Researcher: A glutamate juts from a helix beside a patch of valine and leucine side chains on our target, the PTS system glucoside-specific EIICBA component from Clostridium.

The target sequence is: MSCENNIVVKSPMDGKVIDISEVRDEVFAKKLVGDGVAVKIKTGEIVSPVNGTVKLILQNKHGIGIETIEGIDILLHINTENFQDNIKHFHPVVKEGDSVKIGDDIMKIDEKILEKEELVACVVVSNMSMVKGIEKSIDGDVSKEDTIFKIVI

The starting minibinder, of 88 residues, is: SPVTKRDAERIAKKQGVKKVKRIGFKNGDDKVYVLIILSDVTPEEFEEAKERAKKVKKELERLVKERGLNKKVELFLMSHRGDLVRIQ

Co-folded model of the target and the binder:
């Protein structure tokens, strides 16, 4: 039975979807931040996974928080083993306060780092108390137009 | 009885951790995982929170021992801006 009030979350990049529990970072894998999926990144054009307002750009530029009109907080967090070396390759193209729609450019990652390192984007609902649950679509390869999970409210 | 998210919340409050936005919690097989997420903090406030979080970890470890659990405590602290540290 599907819920009438689902929010669709789209993949922010071309890549491969894995469950959040499979990422190496325990903070994300144990769902301490929230629940969602991760995408092994194939391309450096990063787009918004939801319609909403940019509320947060992390200080090292490796993550963007977007709030939907329903008040659901989506965090996109790029996980890398070498943040000190890799921060210069992350280029947000939006600022806090911007309105975004699914598919709008929000970040660019220098392609040369994708050739050298496996990067993983965690896409999580960070305020899980606001939702009844999520329905994950873990089908392997995805493009920017593919649904990766739905939020049930 | 197991350690709960409510225990972690109570202990963080008792130890005076300020500006707590949310606590993430997971009771694993070998470990109790706790993430304290702060709201807007200055660098100085973050350093103070780190010191208080050490006391939170110690009290959680005592609680685990008192309840006869064979688990380690993993405590993390995160600022609103994404600063993340593991508490030793």
């Amino acid at each position: 039975m599907s819920c009438e009030n689902n929010i669709v979350v789209k993949s922010p990049m071309d890549g491969k979807v894995i469950d959040i529990s499979e990422v190496r970072d325990e903070v994300f894998a144990k769902k301490l931040v929230g629940d969602g999926v991760a995408v092994k990144i194939k391309t450096g054009e990063i787009v918004s996974p939801v319609n909403g307002t940019v509320k947060l750009i992390l200080q090292n530029k490796h993550g963007i928080g977007i709030e939907t009109i329903e008040g659901i907080d989506i965090l996109l967090h790029i996980n890398t083993e070498n943040f000190q070396d890799n921060i210069k390759h992350f280029h947000p193209v939006v600022k806090e306060g911007d309105s975004v729609k699914i598919g709008d450019d929000i970040m660019k990652i220098d392609e040369k780092i994708l050739e050298k390192e496996e990067l993983v984007a965690c896409v999580v609902v960070s305020n899980m108390s606001m939702v009844k649950g999520i329905e994950k679509s873990i089908d392997g390869d995805v493009s920017k137009e593919d649904t990766i999970f739905k939020i049930v409210i | 009885s197991p350690v709960t998210k409510r225990d972690a919340e109570r202990i963080a409050k008792k130890q005076g951790v300020k500006k707590v936005k949310r606590i993430g919690f997971k009771n694993g097989d070998d470990k109790v995982y706790v993430l304290i997420i702060l709201s807007d903090v200055t660098p100085e406030e973050f350093e103070e929170a780190k010191e208080r979080a050490k006391k939170v970890k110690k009290e959680l470890e005592r609680l685990v021992k008192e309840r006869g659990l064979n688990k380690k405590v993993e405590l993390f602290l995160m600022s609103h801006r994404g600063d993340l540290v593991r508490i030793q």

How do they meet?

Modeller: That glutamate, target Glu26, meets binder Lys31, Tyr33 and Arg86. The binder's strands cover target Val27, Leu32 and Val33, while a loop reaches target Leu56 and Gln59. These structures and all the binding effects, however plausible, are computed rather than measured.

Researcher: Should binder Glu74 to Arg be considered a gain-of-binding mutation?

Modeller: Yes, it gains predicted binding and becomes our template, the best design so far. On strand 3, Glu74 has no steady target contact, whereas arginine forms a salt bridge with target Glu26, and binder Lys31 loses its own. Replacing an acid near another acid probably helps.

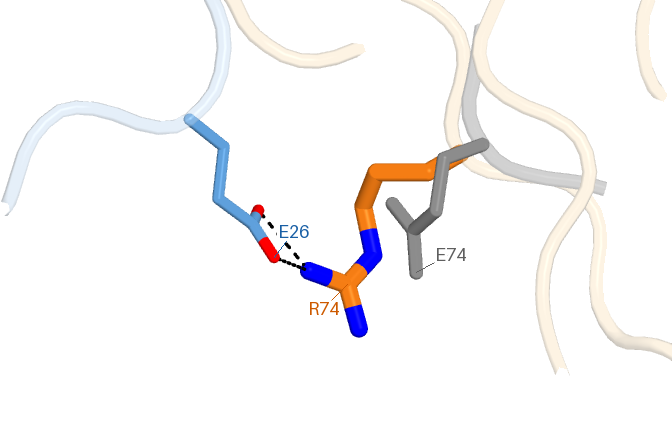
Binder Glu74 to Arg beside target Glu26, with the old side chain gray, the new one orange and the target residue blue. The close-ups each come from a single predicted structure, whose polar contacts are dashed; a bond that most other predictions lack is treated as absent in the text.

Researcher: Would Arg81 to Pro leave the binder binding any differently from the template?

Modeller: Yes, far more weakly in the prediction, so Arg81 stays. This loop residue makes a backbone hydrogen bond with target Gln59 and a salt bridge with target Glu96. Proline, lacking both an amide hydrogen and a charge, just rests against target Leu56.

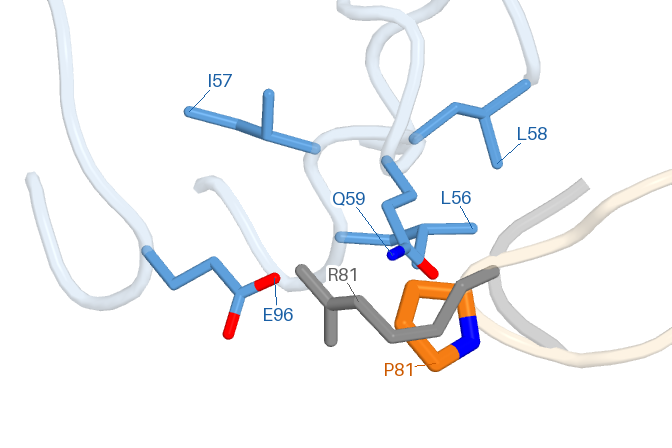
Binder Arg81 to Pro, with target Leu56, Gln59 and Glu96.

Researcher: Should binder Arg22 to Glu with Leu84 to Phe go into affinity maturation?

Modeller: No, the pair is predicted to undermine binding severely. In the template, Arg22 on strand 1 hydrogen-bonds to the backbone of target Leu32 and Val33, and Leu84 on strand 4 touches target Val27. The variant cannot be placed reliably. Glutamate cannot donate those bonds, but either mutation could be responsible.

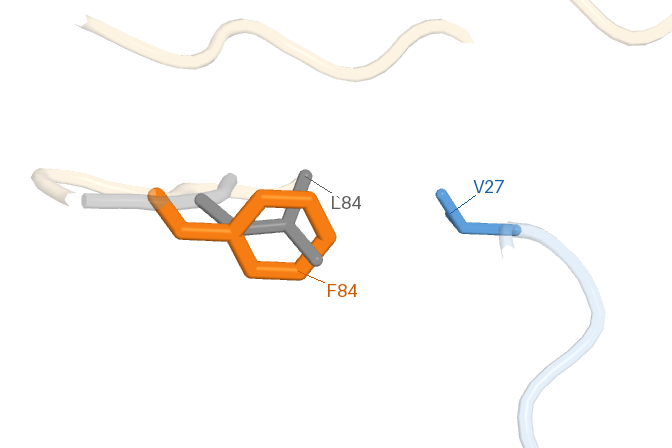
Binder Leu84 to Phe, with target Val27.

Researcher: Do binder Lys26 to Ala and Phe76 to Tyr make a gain-of-binding variant?

Modeller: Yes, modelled binding improves, and both enter the template. On strand 1, Lys26 lies against target Lys30, which alanine only grazes. On strand 3, tyrosine keeps phenylalanine's contact with target Val27 but trades target Leu32 for packing and a hydrogen bond with Glu26. Either that bond or the separation of two lysines might help.

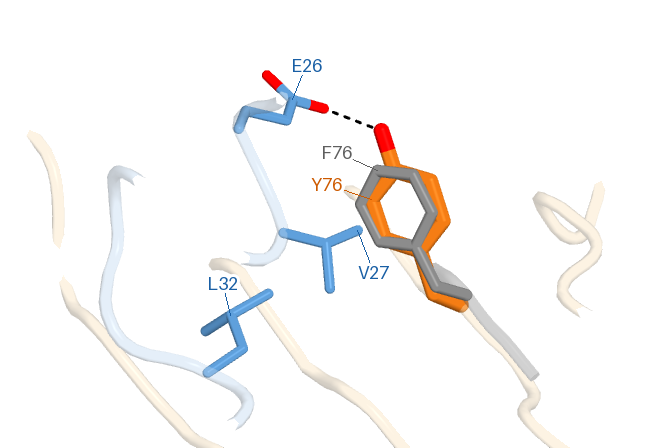
Binder Phe76 to Tyr, with target Glu26, Val27 and Leu32.

Researcher: Would the binder hold on any differently with Tyr33 to Trp and Leu35 to Trp?

Modeller: Yes, it is expected to bind far more weakly, so the template stands. On strand 2, Tyr33 covers target Glu26, Lys30 and Leu32, and Leu35 covers target Leu32 and Val33. With two tryptophans, no dependable arrangement emerges. Their combined bulk may prevent the sheet from seating.

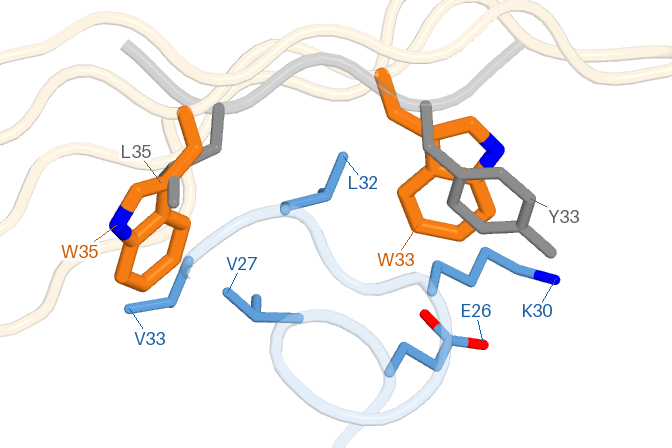
Binder Tyr33 to Trp and Leu35 to Trp, with target Glu26, Lys30, Leu32 and Val33.

Researcher: Do binder Tyr33 to Leu and Arg81 to Tyr belong in the maturation round?

Modeller: No, computed binding falls sharply. Leucine still touches target Glu26, Lys30 and Leu32, the new tyrosine keeps the backbone bond with target Gln59, and binder Lys31 regains its salt bridge. The contacts do not explain this loss.

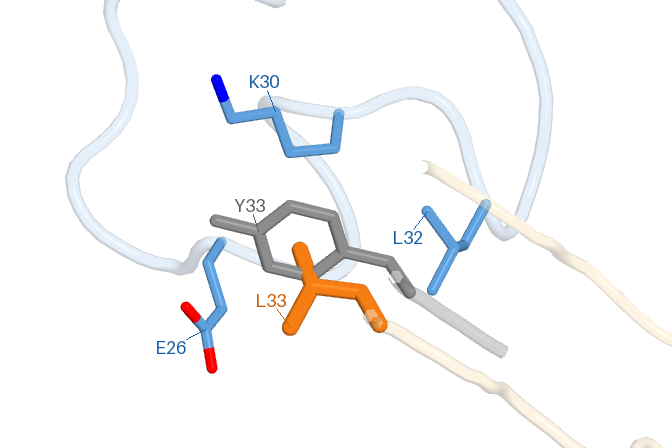
Binder Tyr33 to Leu, with target Glu26, Lys30 and Leu32.

Researcher: Should a step combining binder His80 to Tyr and Leu84 to Arg count as a gain?

Modeller: Yes, it gains predicted binding, and the template takes both. In the loop, His80 only brushes target Leu56 and Leu58, whereas tyrosine settles against Leu56, as does binder Arg81. Arg84 preserves leucine's contact with target Val27 and adds a salt bridge to target Asp25, since arginine offers both a hydrocarbon stem and a charged tip. This step alone cannot divide the credit.

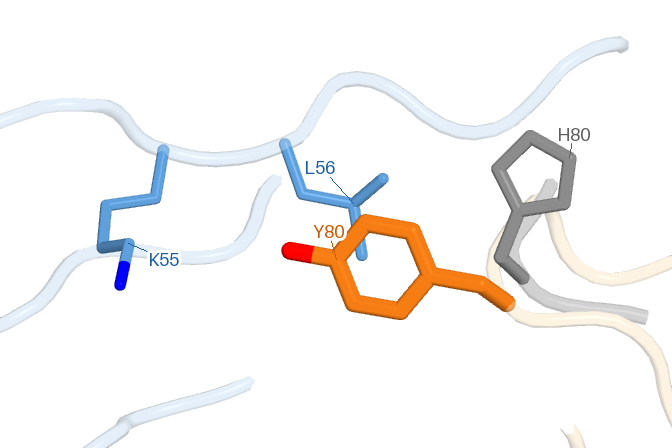
Binder His80 to Tyr, with target Lys55 and Leu56.

Researcher: Would binder Tyr33 to Lys bind any differently from this template?

Modeller: Yes, more weakly as modelled, so tyrosine remains. Lysine forms a salt bridge with target Glu26, but replaces the ring's packing on target Lys30 with a nearby like charge. Binder Arg22 also loses its bond to target Val33. These costs apparently outweigh the new bridge.

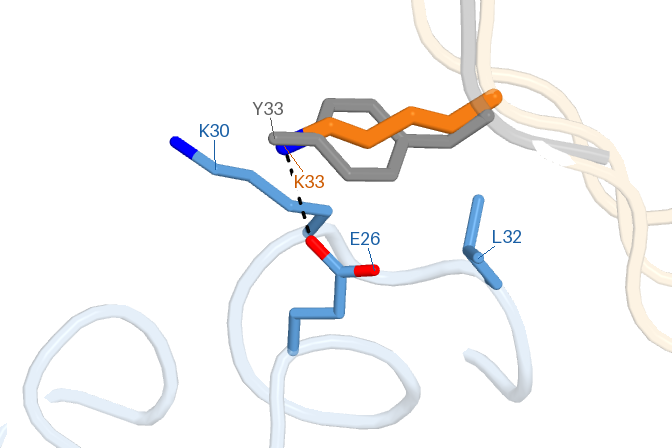
Binder Tyr33 to Lys, with target Glu26, Lys30 and Leu32.

Researcher: Should binder Tyr76 to Phe and Arg81 to Gln go forward into maturation?

Modeller: No, together they are predicted to weaken binding. Phenylalanine gives up target Glu26 and lies against target Val27 and Leu32. Glutamine retains the backbone bond to target Gln59 but loses arginine's contacts with target Leu56 and Glu96. Either change could matter.

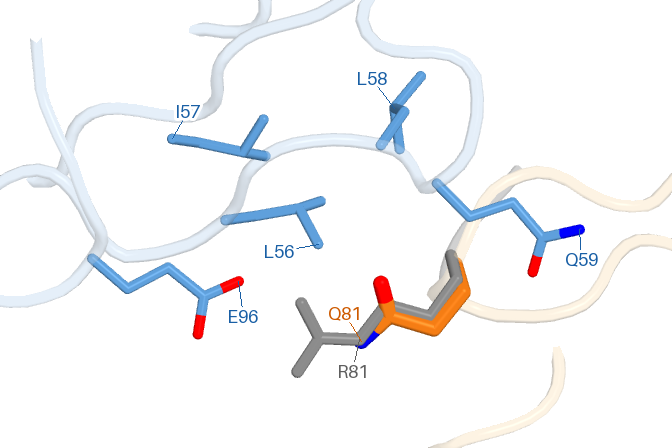
Binder Arg81 to Gln, with target Leu56, Gln59 and Glu96.

Researcher: Is binder Tyr76 to Phe alone a gain-of-binding mutation?

Modeller: No, its computed effect is neutral, and Tyr76 stays. Packing on target Leu32 may compensate for the lost hydrogen bond to target Glu26. This points to Arg81 to Gln as the liability in the previous step, and cautions against crediting the tyrosine hydroxyl for the earlier gain.

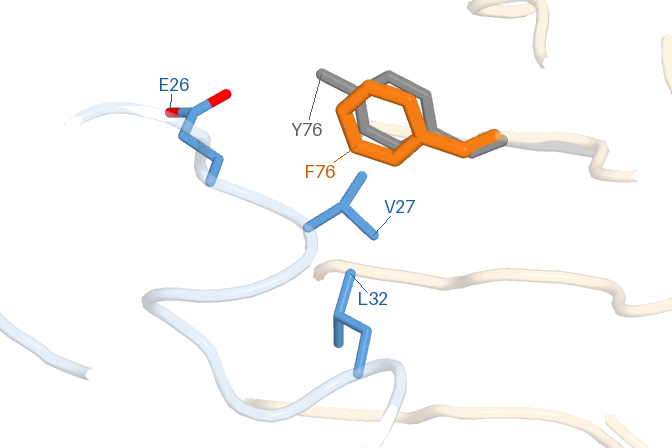
Binder Tyr76 to Phe, with target Glu26, Val27 and Leu32.

Researcher: Would Gly24 to Val change how tightly the binder holds?

Modeller: Yes, predicted binding is far weaker, so glycine is kept. On strand 1, it scarcely reaches target Leu32. Valine packs there, but binder Arg22 and Leu35 both lose their hold on target Val33. The added side chain seems to act as a wedge.

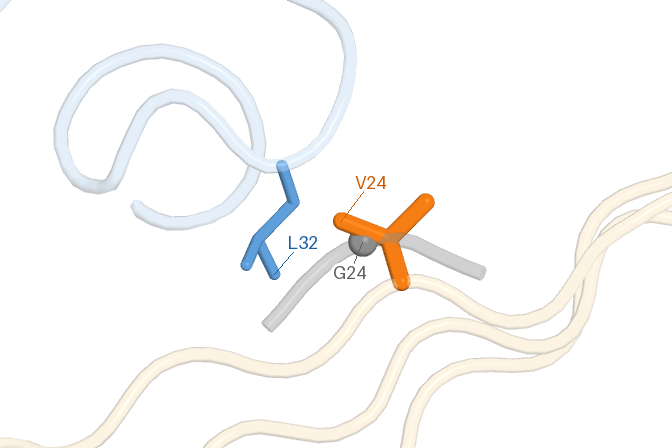
Binder Gly24 to Val, with target Leu32.

Researcher: Should the maturation round include binder Arg74 to Lys?

Modeller: That is optional, since modelled binding seems unaffected, and the template keeps arginine. Lysine, also long and positive, reproduces both the packing and the salt bridge with target Glu26.

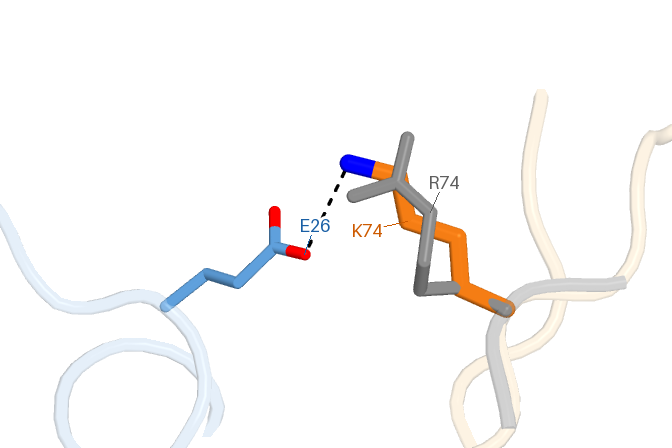
Binder Arg74 to Lys, with target Glu26.

Researcher: Does binder Arg74 to His qualify as a gain-of-binding mutation?

Modeller: No, predicted binding is about level, and the template is unchanged. Histidine replaces the salt bridge and packing with a hydrogen bond to target Glu26. A polar partner may therefore suffice here without a full positive charge.

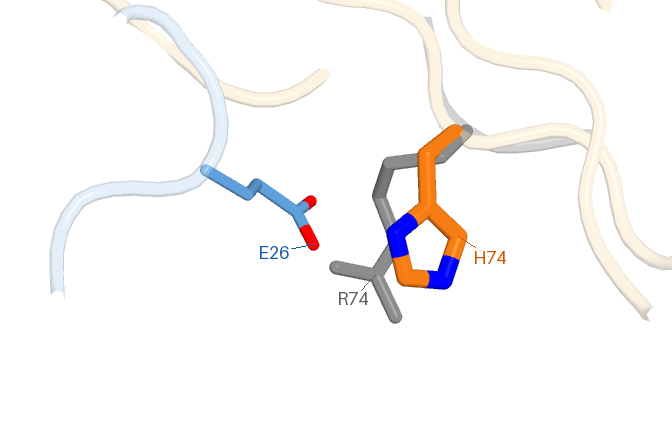
Binder Arg74 to His, with target Glu26.

Researcher: Would binder Arg74 to Glu with Arg84 to Lys bind any differently?

Modeller: Yes, more weakly by prediction, so neither is adopted. Lys84 keeps the contacts with target Asp25 and Val27. Glu74, however, puts a like charge beside target Glu26 in place of a salt bridge, and binder Tyr76 loses contact with that residue too. Repulsion is the likelier cause, though this step does not isolate it.

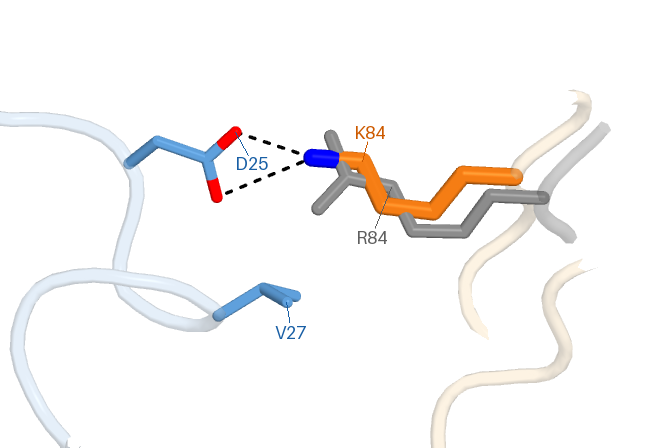
Binder Arg84 to Lys, with target Asp25 and Val27.

Researcher: Should binder Gly24 to Phe go into affinity maturation?

Modeller: No, it is expected to damage binding badly. Where glycine hardly touches, the ring presses on target Leu32 and Val33, and the binder shifts. Binder Arg22 finds a salt bridge with target Asp73, but it and Leu35 again lose target Val33. As with valine, there appears to be too little room.

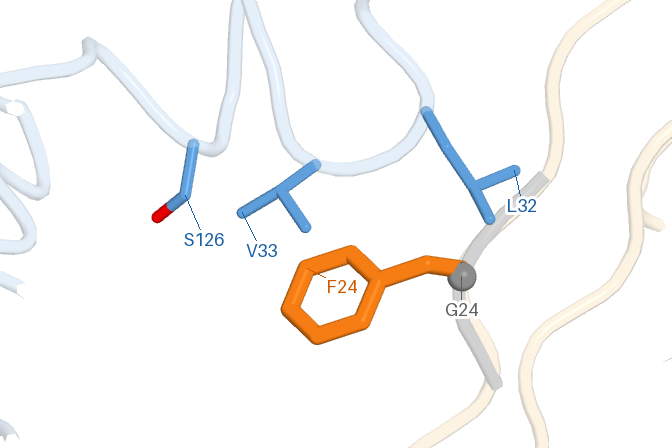
Binder Gly24 to Phe, with the old binder laid onto the new pose beside target Leu32, Val33 and Ser126.

Researcher: Should binder Tyr80 to His be considered a gain?

Modeller: No, computed binding is about the same, so Tyr80 stays. Either ring lies against target Leu56 in this setting. That suggests Leu84 to Arg supplies most of the gain from the step it shares with His80 to Tyr.

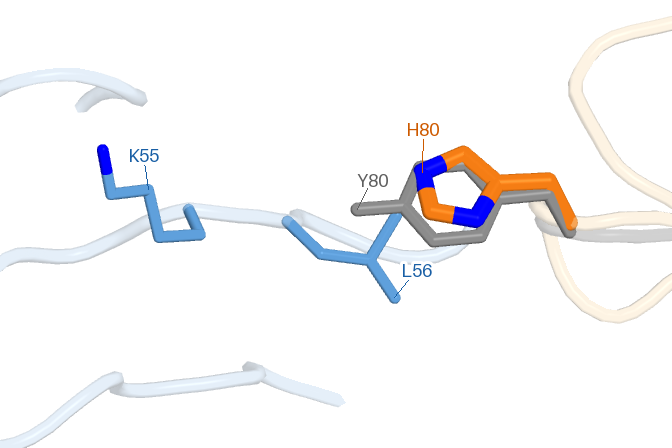
Binder Tyr80 to His, with target Lys55 and Leu56.

Researcher: Which design comes out best overall?

Modeller: The template carrying Lys26 to Ala, Glu74 to Arg, Phe76 to Tyr, His80 to Tyr and Leu84 to Arg. It is predicted to bind far better than the start, with a confidently modelled interface.

Its sequence is: SPVTKRDAERIAKKQGVKKVKRIGFANGDDKVYVLIILSDVTPEEFEEAKERAKKVKKELERLVKERGLNKKVRLYLMSYRGDRVRIQ

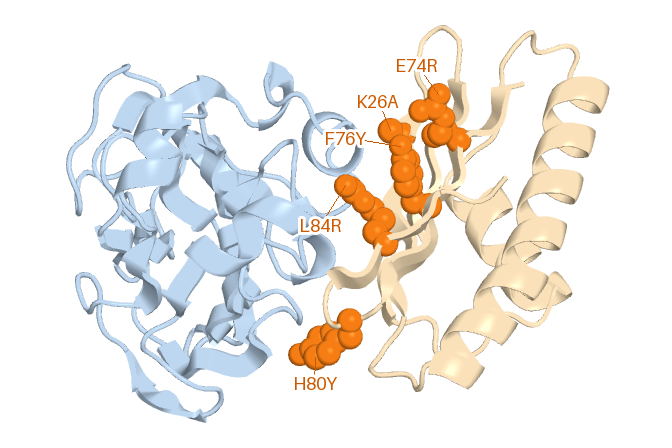
The whole final complex, with the target pale blue, the binder pale orange and side chains that differ from the start as orange spheres.

Researcher: What does this target want from a binder?

Modeller: The predictions favor partners for its acids. Target Glu26 suits arginine, lysine or histidine at binder position 74, and target Asp25 and Val27 suit a long, positive side chain at 84. Binder Arg81 links to target Gln59 through its backbone and can reach Glu96 with its charge.

Around target Leu32 and Val33, they favor keeping the binder's close fit: Arg22 donating hydrogen bonds to the target backbone, Tyr33 and Leu35 supplying aromatic and aliphatic packing, and Gly24 leaving room. Binder position 76 accepts tyrosine or phenylalanine, and 80 accepts tyrosine or histidine.

They disfavor bulk at binder position 24, lysine at 33, paired tryptophans at 33 and 35, proline at 81 and an acid at 74. Glutamine at 81 and an acid at 22 are also suspect, though each appears only alongside another mutation.